# Substitutions at a modelled interface between a nanobody and the rhotekin PH domain

The target was the pleckstrin homology (PH) domain of human rhotekin, an effector of the small GTPase Rho. The site comprised the domain's C-terminal helix, a neighbouring strand and the adjoining loops. The binder was a 116-residue nanobody (VHH), numbered sequentially rather than by an antibody scheme. None of the designs was made or assayed, and all structures and outcomes were computed.

Target sequence: QPTASGTLRVQQAGEMQNWAQVHGVLKGTNLFCYRQPEDADTGEEPLLTIAVNKETRVRAGELDQALGRPFTLSISNQYGDDEVTHTLQTESREALQSWMEALWQLFF

Starting design: EVQLVESGGGLVQPGRSLTLSCAASGFTIGNSSLGWYRQAPGKQRELVAAIFLSKTKFADSVKGRFTISRDNAKNSIYLQMNSLRPEDTALYYCAATINTPKYDYWGQGTQVTVSS

The predicted pose of the binder on its target:
């Protein structure tokens, strides 16, 4: 059973104005991003899978960092010399808090 | 400059209570993960308690005896230690991070000694 799920927007190609809506599911140590909620139940391949492990860095965005785009968080993983950062937006401040708390508990 | 300053340690008898305080400066603690760790001589440093937003975590050995709280107005966290045991004797460190999960900042520690 997932530890968190809900609607997210994922920043595309690192561009500030290019966001795609997905259904996010945090299960085990992975955040799976599906095109639609039904896909999580059918075993369809997610559009994006973001690993969350001991070396992963998670940071809540401040409102002024995201060009006025509220309720963001970033997840960064190091792959050799390359760092990959995914920036996500939640539906509300309450959703952001819930996602951040669920991610935080994975590190214990 | 970020600083964490612990206080409240001391010598107490088994079964008694003690409150540790950690005052943070150089950043605002409201959205940070903060925690208490302890290290006894010859042992590895271990998590005692942590707090982030509305969630807390405790080491199994202290559950039901210790609580952690945050006072954003005083930019401080507290560890309430009840029913202290000799095994709780250790140097207690406050730690903080802005980028969960690794703790980037550590205090110098406050000694707690539980002895008859």
């Amino acid at each position: 059973q997932p530890t968190a799920s809900g609607t997210l927007r994922v920043q595309q190609a690192g561009e500030m104005q290019n966001w795609a809506q997905v259904h996010g599911v945090l299960k085990g140590t992975n955040l799976f991003c599906y095109r639609q909620p039904e896909d999580a139940d059918t075993g369809e391949e997610p559009l994006l899978t973001i690993a969350v492990n001991k070396e992963t860095r998670v940071r809540a965005g401040e409102l002024d960092q995201a060009l006025g785009r509220p309720f963001t968080l970033s997840i960064s993983n190091q792959y050799g010399d390359d760092e990959v950062t995914h920036t996500l937006q939640t539906e509300s401040r309450e959703a952001l808090q819930s996602w951040m708390e669920a991610l935080w508990q994975l590190f214990f | 400059e970020v600083q964490l300053v612990e206080s409240g340690g001391g010598l107490v008898q088994p079964g008694r209570s003690l409150t540790l305080s950690c005052a943070a400066s150089g950043f605002t603690i409201g959205n940070s993960s903060l925690g208490w760790y302890r290290q006894a001589p010859g042992k590895q440093r271990e998590l005692v308690a942590a707090i982030f937003l509305s969630k807390t975590k405790f080491a199994d050995s202290v559950k039901g005896r210790f609580t952690i709280s945050r006072d954003n107005a005083k930019n401080s966290i507290y560890l309430q230690m009840n029913s202290l045991r000799p095994e709780d004797t250790a140097l207690y460190y406050c730690a903080a991070t802005i980028n969960t999960p690794k703790y980037d900042y550590w205090g110098q520690g406050t000694q707690v000694t539980v002895s008859s």

In the starting model, the binder's CDR2 lay against target Gln97, Met100, Glu101 and Trp104 on the helix and Phe108 just beyond it. Ser33 of CDR1 hydrogen-bonded to target Trp104. CDR3 reached target Val58 on the strand and Phe107 on the helix, and its Lys102 formed a salt bridge with target Glu55. Each variant was built from, and compared with, the best design at that point, called the template.

## CDR2 and the helix face

The first variant combined p.Asn31Asp with p.Phe52Asn. Asn31 in CDR1 had no steady contact, whereas Phe52 in CDR2 rested against target Met100, Glu101 and Trp104. Predicted binding was far weaker. The variant could not be placed reliably, plausibly because a small amide could not cover the largely nonpolar surface beneath the phenyl ring.

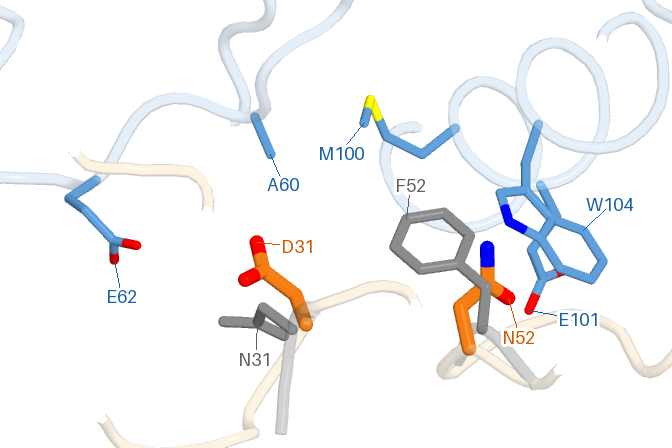
The p.Phe52Asn and p.Asn31Asp variant is overlaid on the template's pose, with old side chains in gray, new ones in orange and target residues, including Met100, Glu101 and Trp104, in blue. Dashes in these pictures mark polar contacts in a single prediction; the text counts only contacts that most of the models share.

Next, p.Phe52Thr replaced the same helix-facing ring, while p.Ile98Gln changed a CDR3 residue with no stable target partner. This variant was predicted to bind much worse, and no dependable pose emerged. Threonine was probably too short to substitute for the ring, although its effect was not isolated.

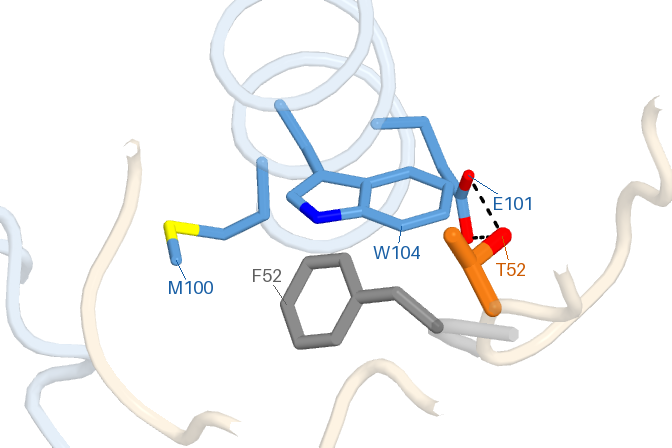
The p.Phe52Thr substitution is shown with target Met100, Glu101 and Trp104.

Within CDR2, p.Ala50Val was paired with p.Ser54Gly. Ala50 had touched target Trp104 and Phe108, and Ser54 had hydrogen-bonded to target Glu101 through both backbone and side chain. Predicted affinity was far lower, and the binding geometry was uncertain. Valine may have crowded the target's aromatic rings, or the missing serine hydroxyl may have loosened the loop's hold.

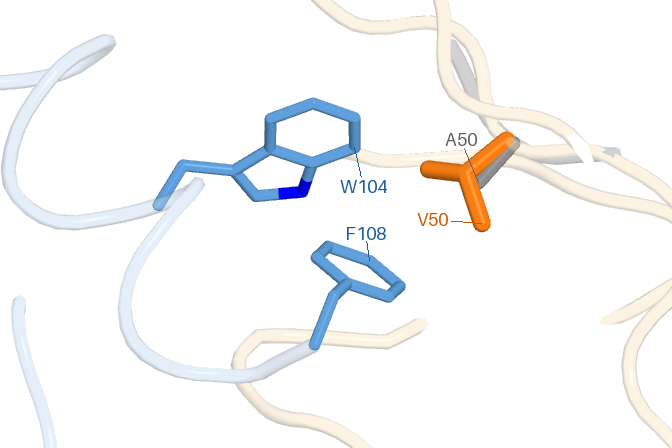
The p.Ala50Val substitution is overlaid on the template's pose beside target Trp104 and Phe108.

## CDR3 and the end of the helix

The substitutions p.Asn31Arg and p.Pro101Ile altered the unengaged CDR1 asparagine and the CDR3 proline that lay against target Phe107. Together they were predicted to be harmless but brought no gain, so the starting design remained the template. Arg31 reached target Leu63, and binder Thr100 met target Arg59. Ile101 contacted target Val58, Leu103, Trp104 and Phe107 and formed a main-chain hydrogen bond with that valine. The added contacts did not explain the unchanged outcome.

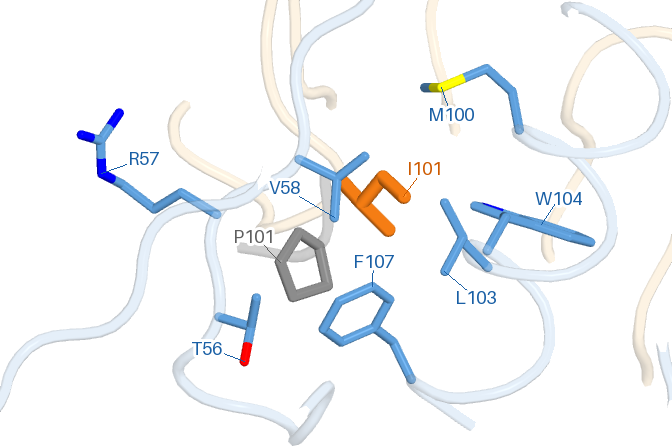
The p.Pro101Ile substitution is shown among target Val58, Leu103, Trp104 and Phe107.

Another variant carried p.Ser33Asn, p.Lys55Leu and p.Pro101Tyr. Ser33 had hydrogen-bonded to target Trp104, Lys55 in CDR2 had lain along target Glu101 and Trp104, and Pro101 had met target Phe107. The modelled interface deteriorated. Asn33 nevertheless kept the hydrogen bond, and Leu55 added contact with target Gln105. Tyr101 touched target Val58, Trp104 and Phe107 and bonded to the backbone of target Thr56. No lost contact accounted for the decline, which could not be assigned to any one substitution.

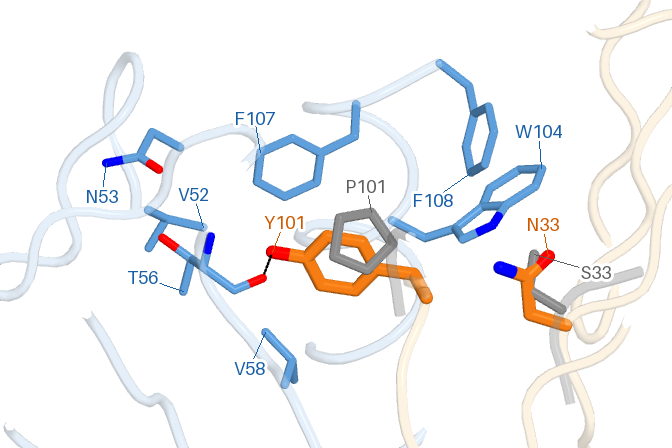
The p.Pro101Tyr and p.Ser33Asn substitutions appear with target Thr56, Val58, Trp104 and Phe107.

The pair p.Lys57Glu and p.Thr100Ser changed a CDR2 lysine beside target Phe108 and a CDR3 threonine that touched target Trp104 and bonded, backbone to backbone, with target Val58. Predicted affinity was about the same, and the template was kept. Glu57 contacted target Trp104 and Phe108 and hydrogen-bonded to target Gln105, whereas Ser100 only grazed target Arg57 and Val58. A gain in one loop may have offset a loss in the other.

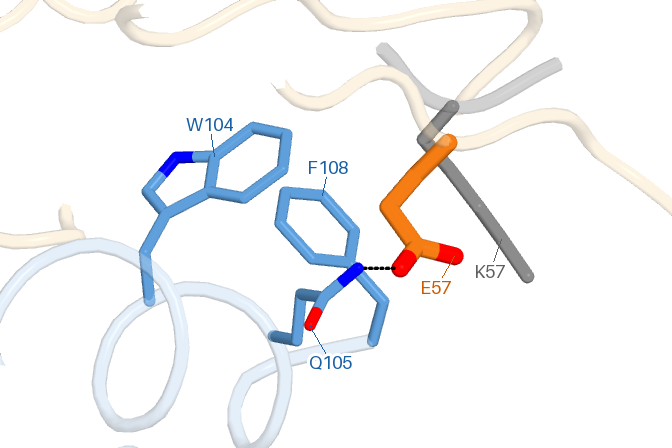
The p.Lys57Glu substitution is shown with target Trp104, Gln105 and Phe108.

With p.Ser54His and p.Pro101Arg, the serine bonded to target Glu101 and the proline beside target Phe107 were both replaced. Predicted binding was weaker. His54 kept the backbone hydrogen bond to the glutamate but lacked the side-chain one, and Arg101 still met only target Phe107. Losing the hydroxyl, or bringing a charge near a nonpolar patch, could have been responsible.

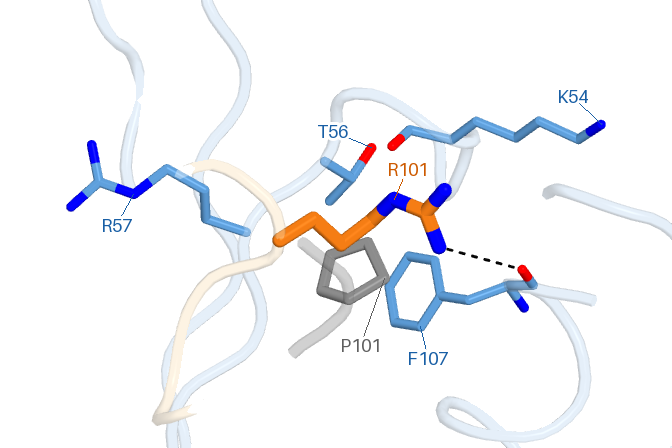
The p.Pro101Arg substitution appears with target Lys54, Thr56, Arg57 and Phe107.

## The centre of the CDR2 contact

In the next variant, p.Ala50Ser and p.Phe52Tyr each added a hydroxyl. Ala50 had adjoined target Trp104 and Phe108, and Phe52 had covered target Met100, Glu101 and Trp104. The combination was predicted to be very harmful. Tyr52 lost contact with target Glu101, and both Ser50 and the binder's framework Leu47 lost target Phe108, although binder Lys57 gained a hydrogen bond to that residue's backbone. This closely fitted surface seemed to have little tolerance for added polar groups.

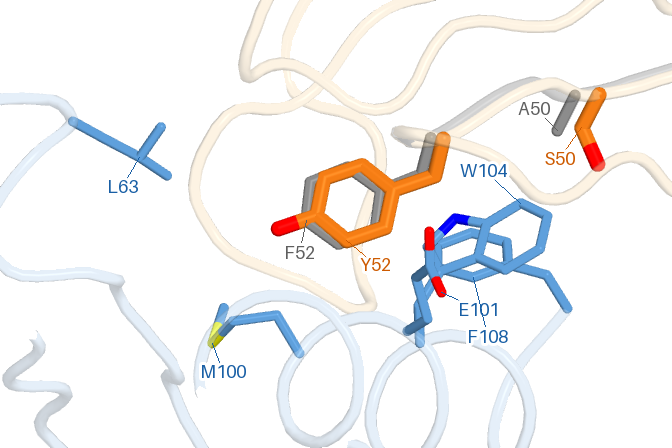
The p.Phe52Tyr and p.Ala50Ser substitutions are shown with target Met100, Glu101, Trp104 and Phe108.

The adjacent substitutions p.Leu53Val and p.Ser54Tyr replaced a leucine lying on target Gln97 and Glu101 and the serine bonded to that glutamate. The variant was predicted to bind far worse and had no well-defined pose. Valine may have fallen short of the helix, and tyrosine probably could not put its hydroxyl where serine had.

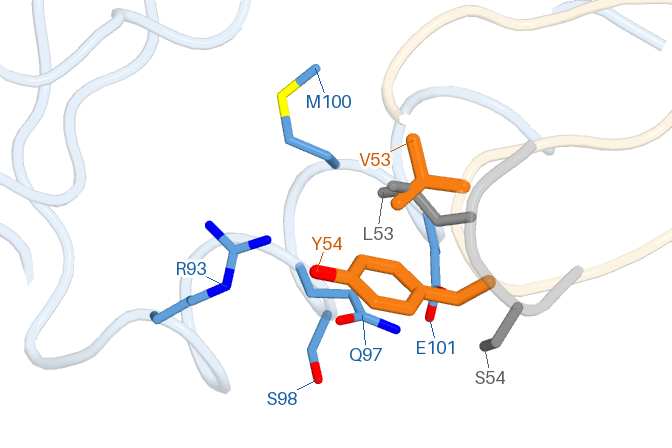
The p.Ser54Tyr and p.Leu53Val variant is overlaid on the template's pose near target Gln97, Met100 and Glu101.

Then p.Leu53Phe was combined with p.Lys55Gln. Both original residues had touched target Glu101, with the leucine also meeting target Gln97 and the lysine target Trp104. Predicted affinity was lower. Phe53 additionally reached target Met100 and Gln55 hydrogen-bonded to target Gln105, but binder Ala50 lost target Phe108. The larger ring may have shifted CDR2, or the lysine's charge may have been useful near the glutamate.

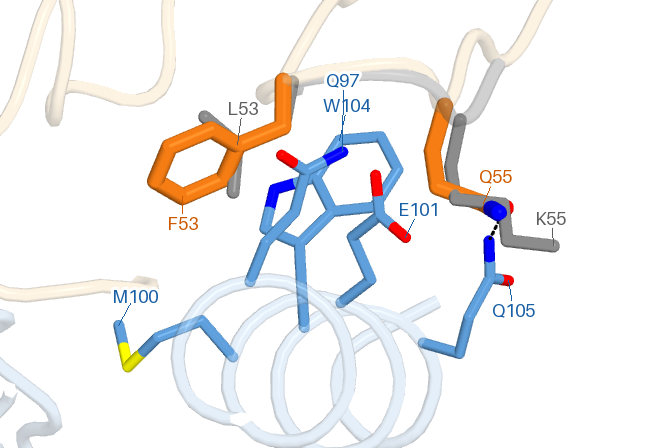
The p.Leu53Phe and p.Lys55Gln substitutions appear with target Gln97, Met100, Glu101 and Gln105.

## The helix and its neighbouring strand

In CDR3, p.Asn99Asp was paired with p.Pro101Tyr. Asn99 had only brushed target Val58 and Arg59, and Pro101 had contacted target Phe107. The modelled interface improved, and this variant replaced the starting design as the template. Asp99 lay against target Arg59, and binder Tyr103 gained contact with target Phe108. Tyr101 settled among target Val58, Met100, Leu103, Trp104 and Phe107, hydrogen-bonding to the methionine's backbone. The ring probably filled a hydrophobic groove between strand and helix, while the aspartate complemented the arginine. The same tyrosine had appeared in a variant predicted to bind worse, so the accompanying substitutions evidently mattered.

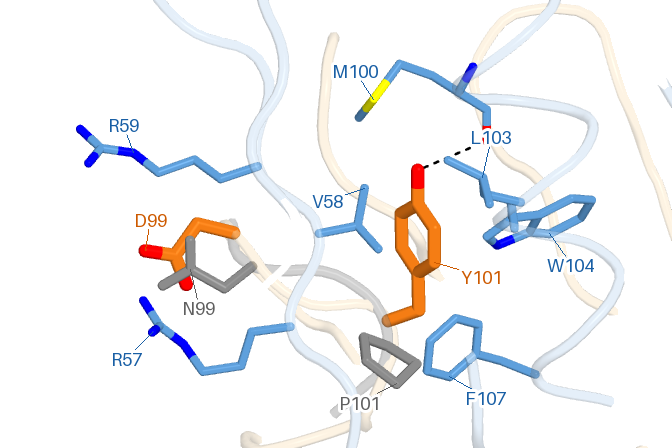
The p.Pro101Tyr and p.Asn99Asp substitutions are shown with target Val58, Arg59, Met100, Trp104 and Phe107.

On this template, p.Ile51Leu and p.Phe52Trp changed a CDR2 isoleucine that scarcely reached target Trp104 and the ring covering target Met100, Glu101 and Trp104. Predicted binding was much weaker, with no reliable placement. The indole may have been too large for a space suited to phenylalanine, although the leucine could also have disturbed the loop.

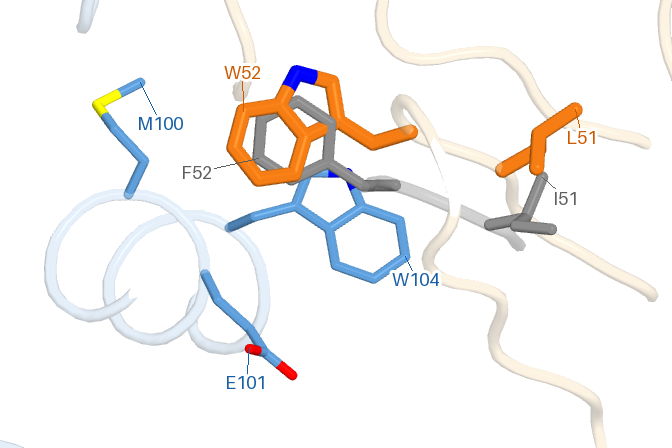
The p.Phe52Trp and p.Ile51Leu substitutions appear beside target Met100, Glu101 and Trp104.

The substitutions p.Ile98Glu and p.Tyr101Phe replaced an isoleucine without steady contacts and the tyrosine in the groove. The variant was predicted to bind better, and both were carried forward. Phe101 kept the tyrosine's packing partners without its hydrogen bond to target Met100, suggesting that this bond was dispensable. Glu98 had no steady partner, so direct contacts did not explain the gain. Longer-range attraction to target Arg57 and Arg59 was one possibility.

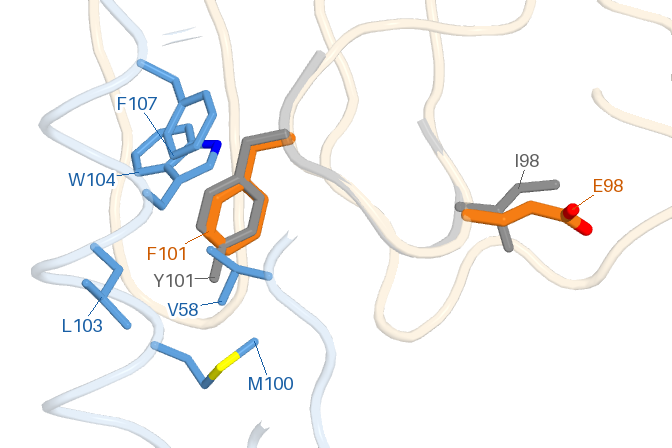
The p.Tyr101Phe and p.Ile98Glu substitutions are shown with target Val58, Met100, Leu103, Trp104 and Phe107.

## Contacts across the three CDRs

A further variant combined p.Asn31Tyr, p.Thr100Ile and p.Phe101Tyr. In the template, Asn31 was unengaged, Thr100 now lay against target Arg57, and Phe101 occupied the groove. Predicted affinity was higher, and the variant became the template. Tyr31 covered target Ala60, Leu96 and Met100. Ile100 contacted target Val58, Leu103 and Trp104, with a main-chain hydrogen bond to the valine. Tyr101 left target Met100, extended to target Val52 and Thr56, and bonded to the backbone of target Leu103.

Elsewhere, binder Glu98 met target Arg59, while binder Leu47 lost target Phe108 and binder Lys102 lost its salt bridge to target Glu55. Broader burial of nonpolar surface probably outweighed these losses, although no single substitution could be credited.

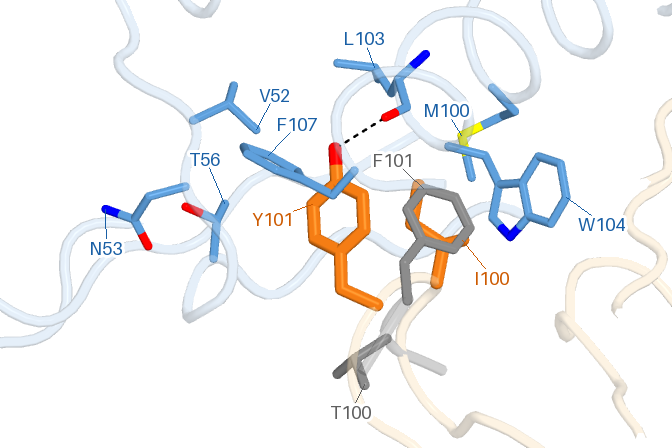
The p.Phe101Tyr and p.Thr100Ile substitutions appear with target Val52, Thr56, Leu103, Trp104 and Phe107.

Next came p.Tyr31Asp, p.Ile51Leu and p.Phe52Met. Tyr31 had covered target Ala60, Leu96 and Met100, Ile51 had grazed target Trp104, and Phe52 had rested on target Met100, Glu101 and Trp104. The set was predicted to be harmful and was not retained. Asp31 made no steady contact, Met52 missed target Glu101, and binder Tyr101 lost target Val58, although the salt bridge to target Glu55 returned. Removing both aromatic rings likely left the helix less well covered.

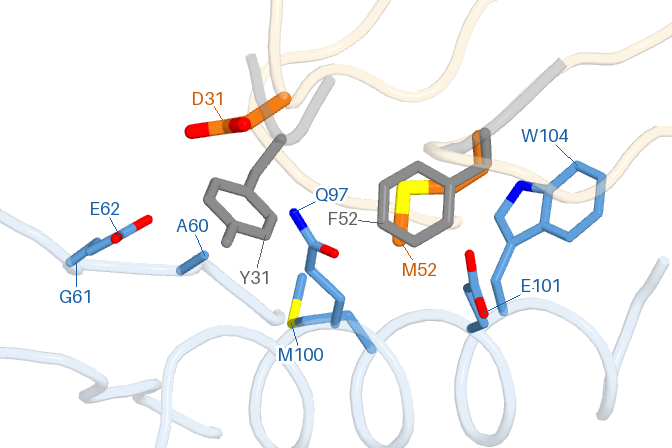
The p.Phe52Met and p.Tyr31Asp substitutions are shown with target Ala60, Met100, Glu101 and Trp104.

The substitutions p.Phe52Gln, p.Asp99Phe and p.Tyr101Leu were made together. Phe52 had faced the helix, Asp99 had touched target Arg57 and formed a salt bridge with target Arg59, and Tyr101 had spanned target Val58, Leu103, Trp104, Phe107 and the adjoining loop. The modelled interface deteriorated sharply, leaving no trustworthy pose. The simultaneous loss of aromatic packing and a charge pair was a plausible cause.

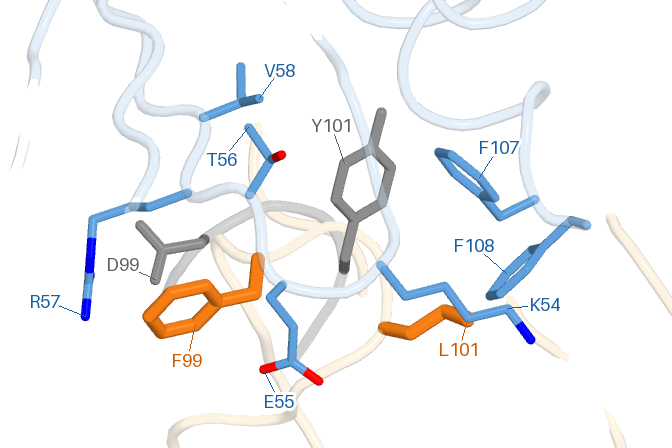
The p.Tyr101Leu and p.Asp99Phe substitutions appear with target Thr56, Arg57, Val58 and Phe107.

## The interface as a whole

The best design carried p.Asn31Tyr, p.Ile98Glu, p.Asn99Asp, p.Thr100Ile and p.Pro101Tyr. It was predicted to bind far better than the starting design, and its interface was modelled with confidence.

Final design: EVQLVESGGGLVQPGRSLTLSCAASGFTIGYSSLGWYRQAPGKQRELVAAIFLSKTKFADSVKGRFTISRDNAKNSIYLQMNSLRPEDTALYYCAATEDIYKYDYWGQGTQVTVSS

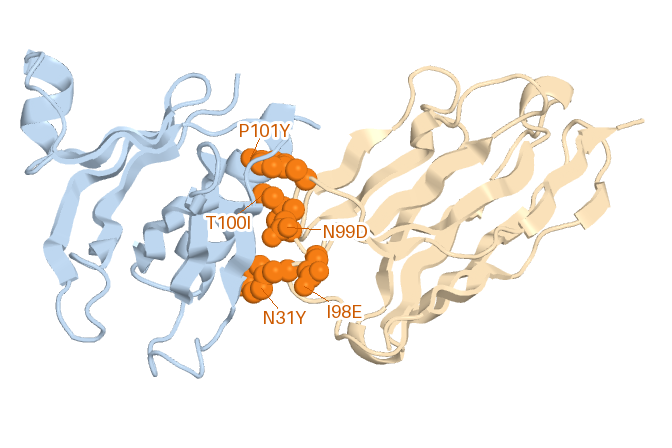
The whole final complex is shown with the target in pale blue, the binder in pale orange and the side chains that differ from the start as orange spheres.

Against the helix, the predictions favored the original CDR2: a small Ala50 beside target Trp104 and Phe108, Phe52 over target Met100 and Trp104, and Ser54 hydrogen-bonded to target Glu101, flanked by binder Leu53 and Lys55. Every variant that altered one of these binder residues was predicted to bind worse, though each contained more than one substitution.

In the groove between strand and helix, they favored a hydrophobic residue at binder position 100, with its backbone paired to target Val58, and an aromatic ring, tyrosine or phenylalanine, at position 101. They also favored acidic residues at binder positions 98 and 99, which both formed salt bridges with target Arg59 in the final model, and a tyrosine at position 31 over target Ala60, Leu96 and Met100.

The predictions weighed against polar, flexible or larger replacements for binder Phe52, against added bulk or polarity at position 50, and against removing Ser54. Additional contacts alone did not ensure higher predicted affinity, which rose only in variants that changed CDR3 and left CDR2 intact.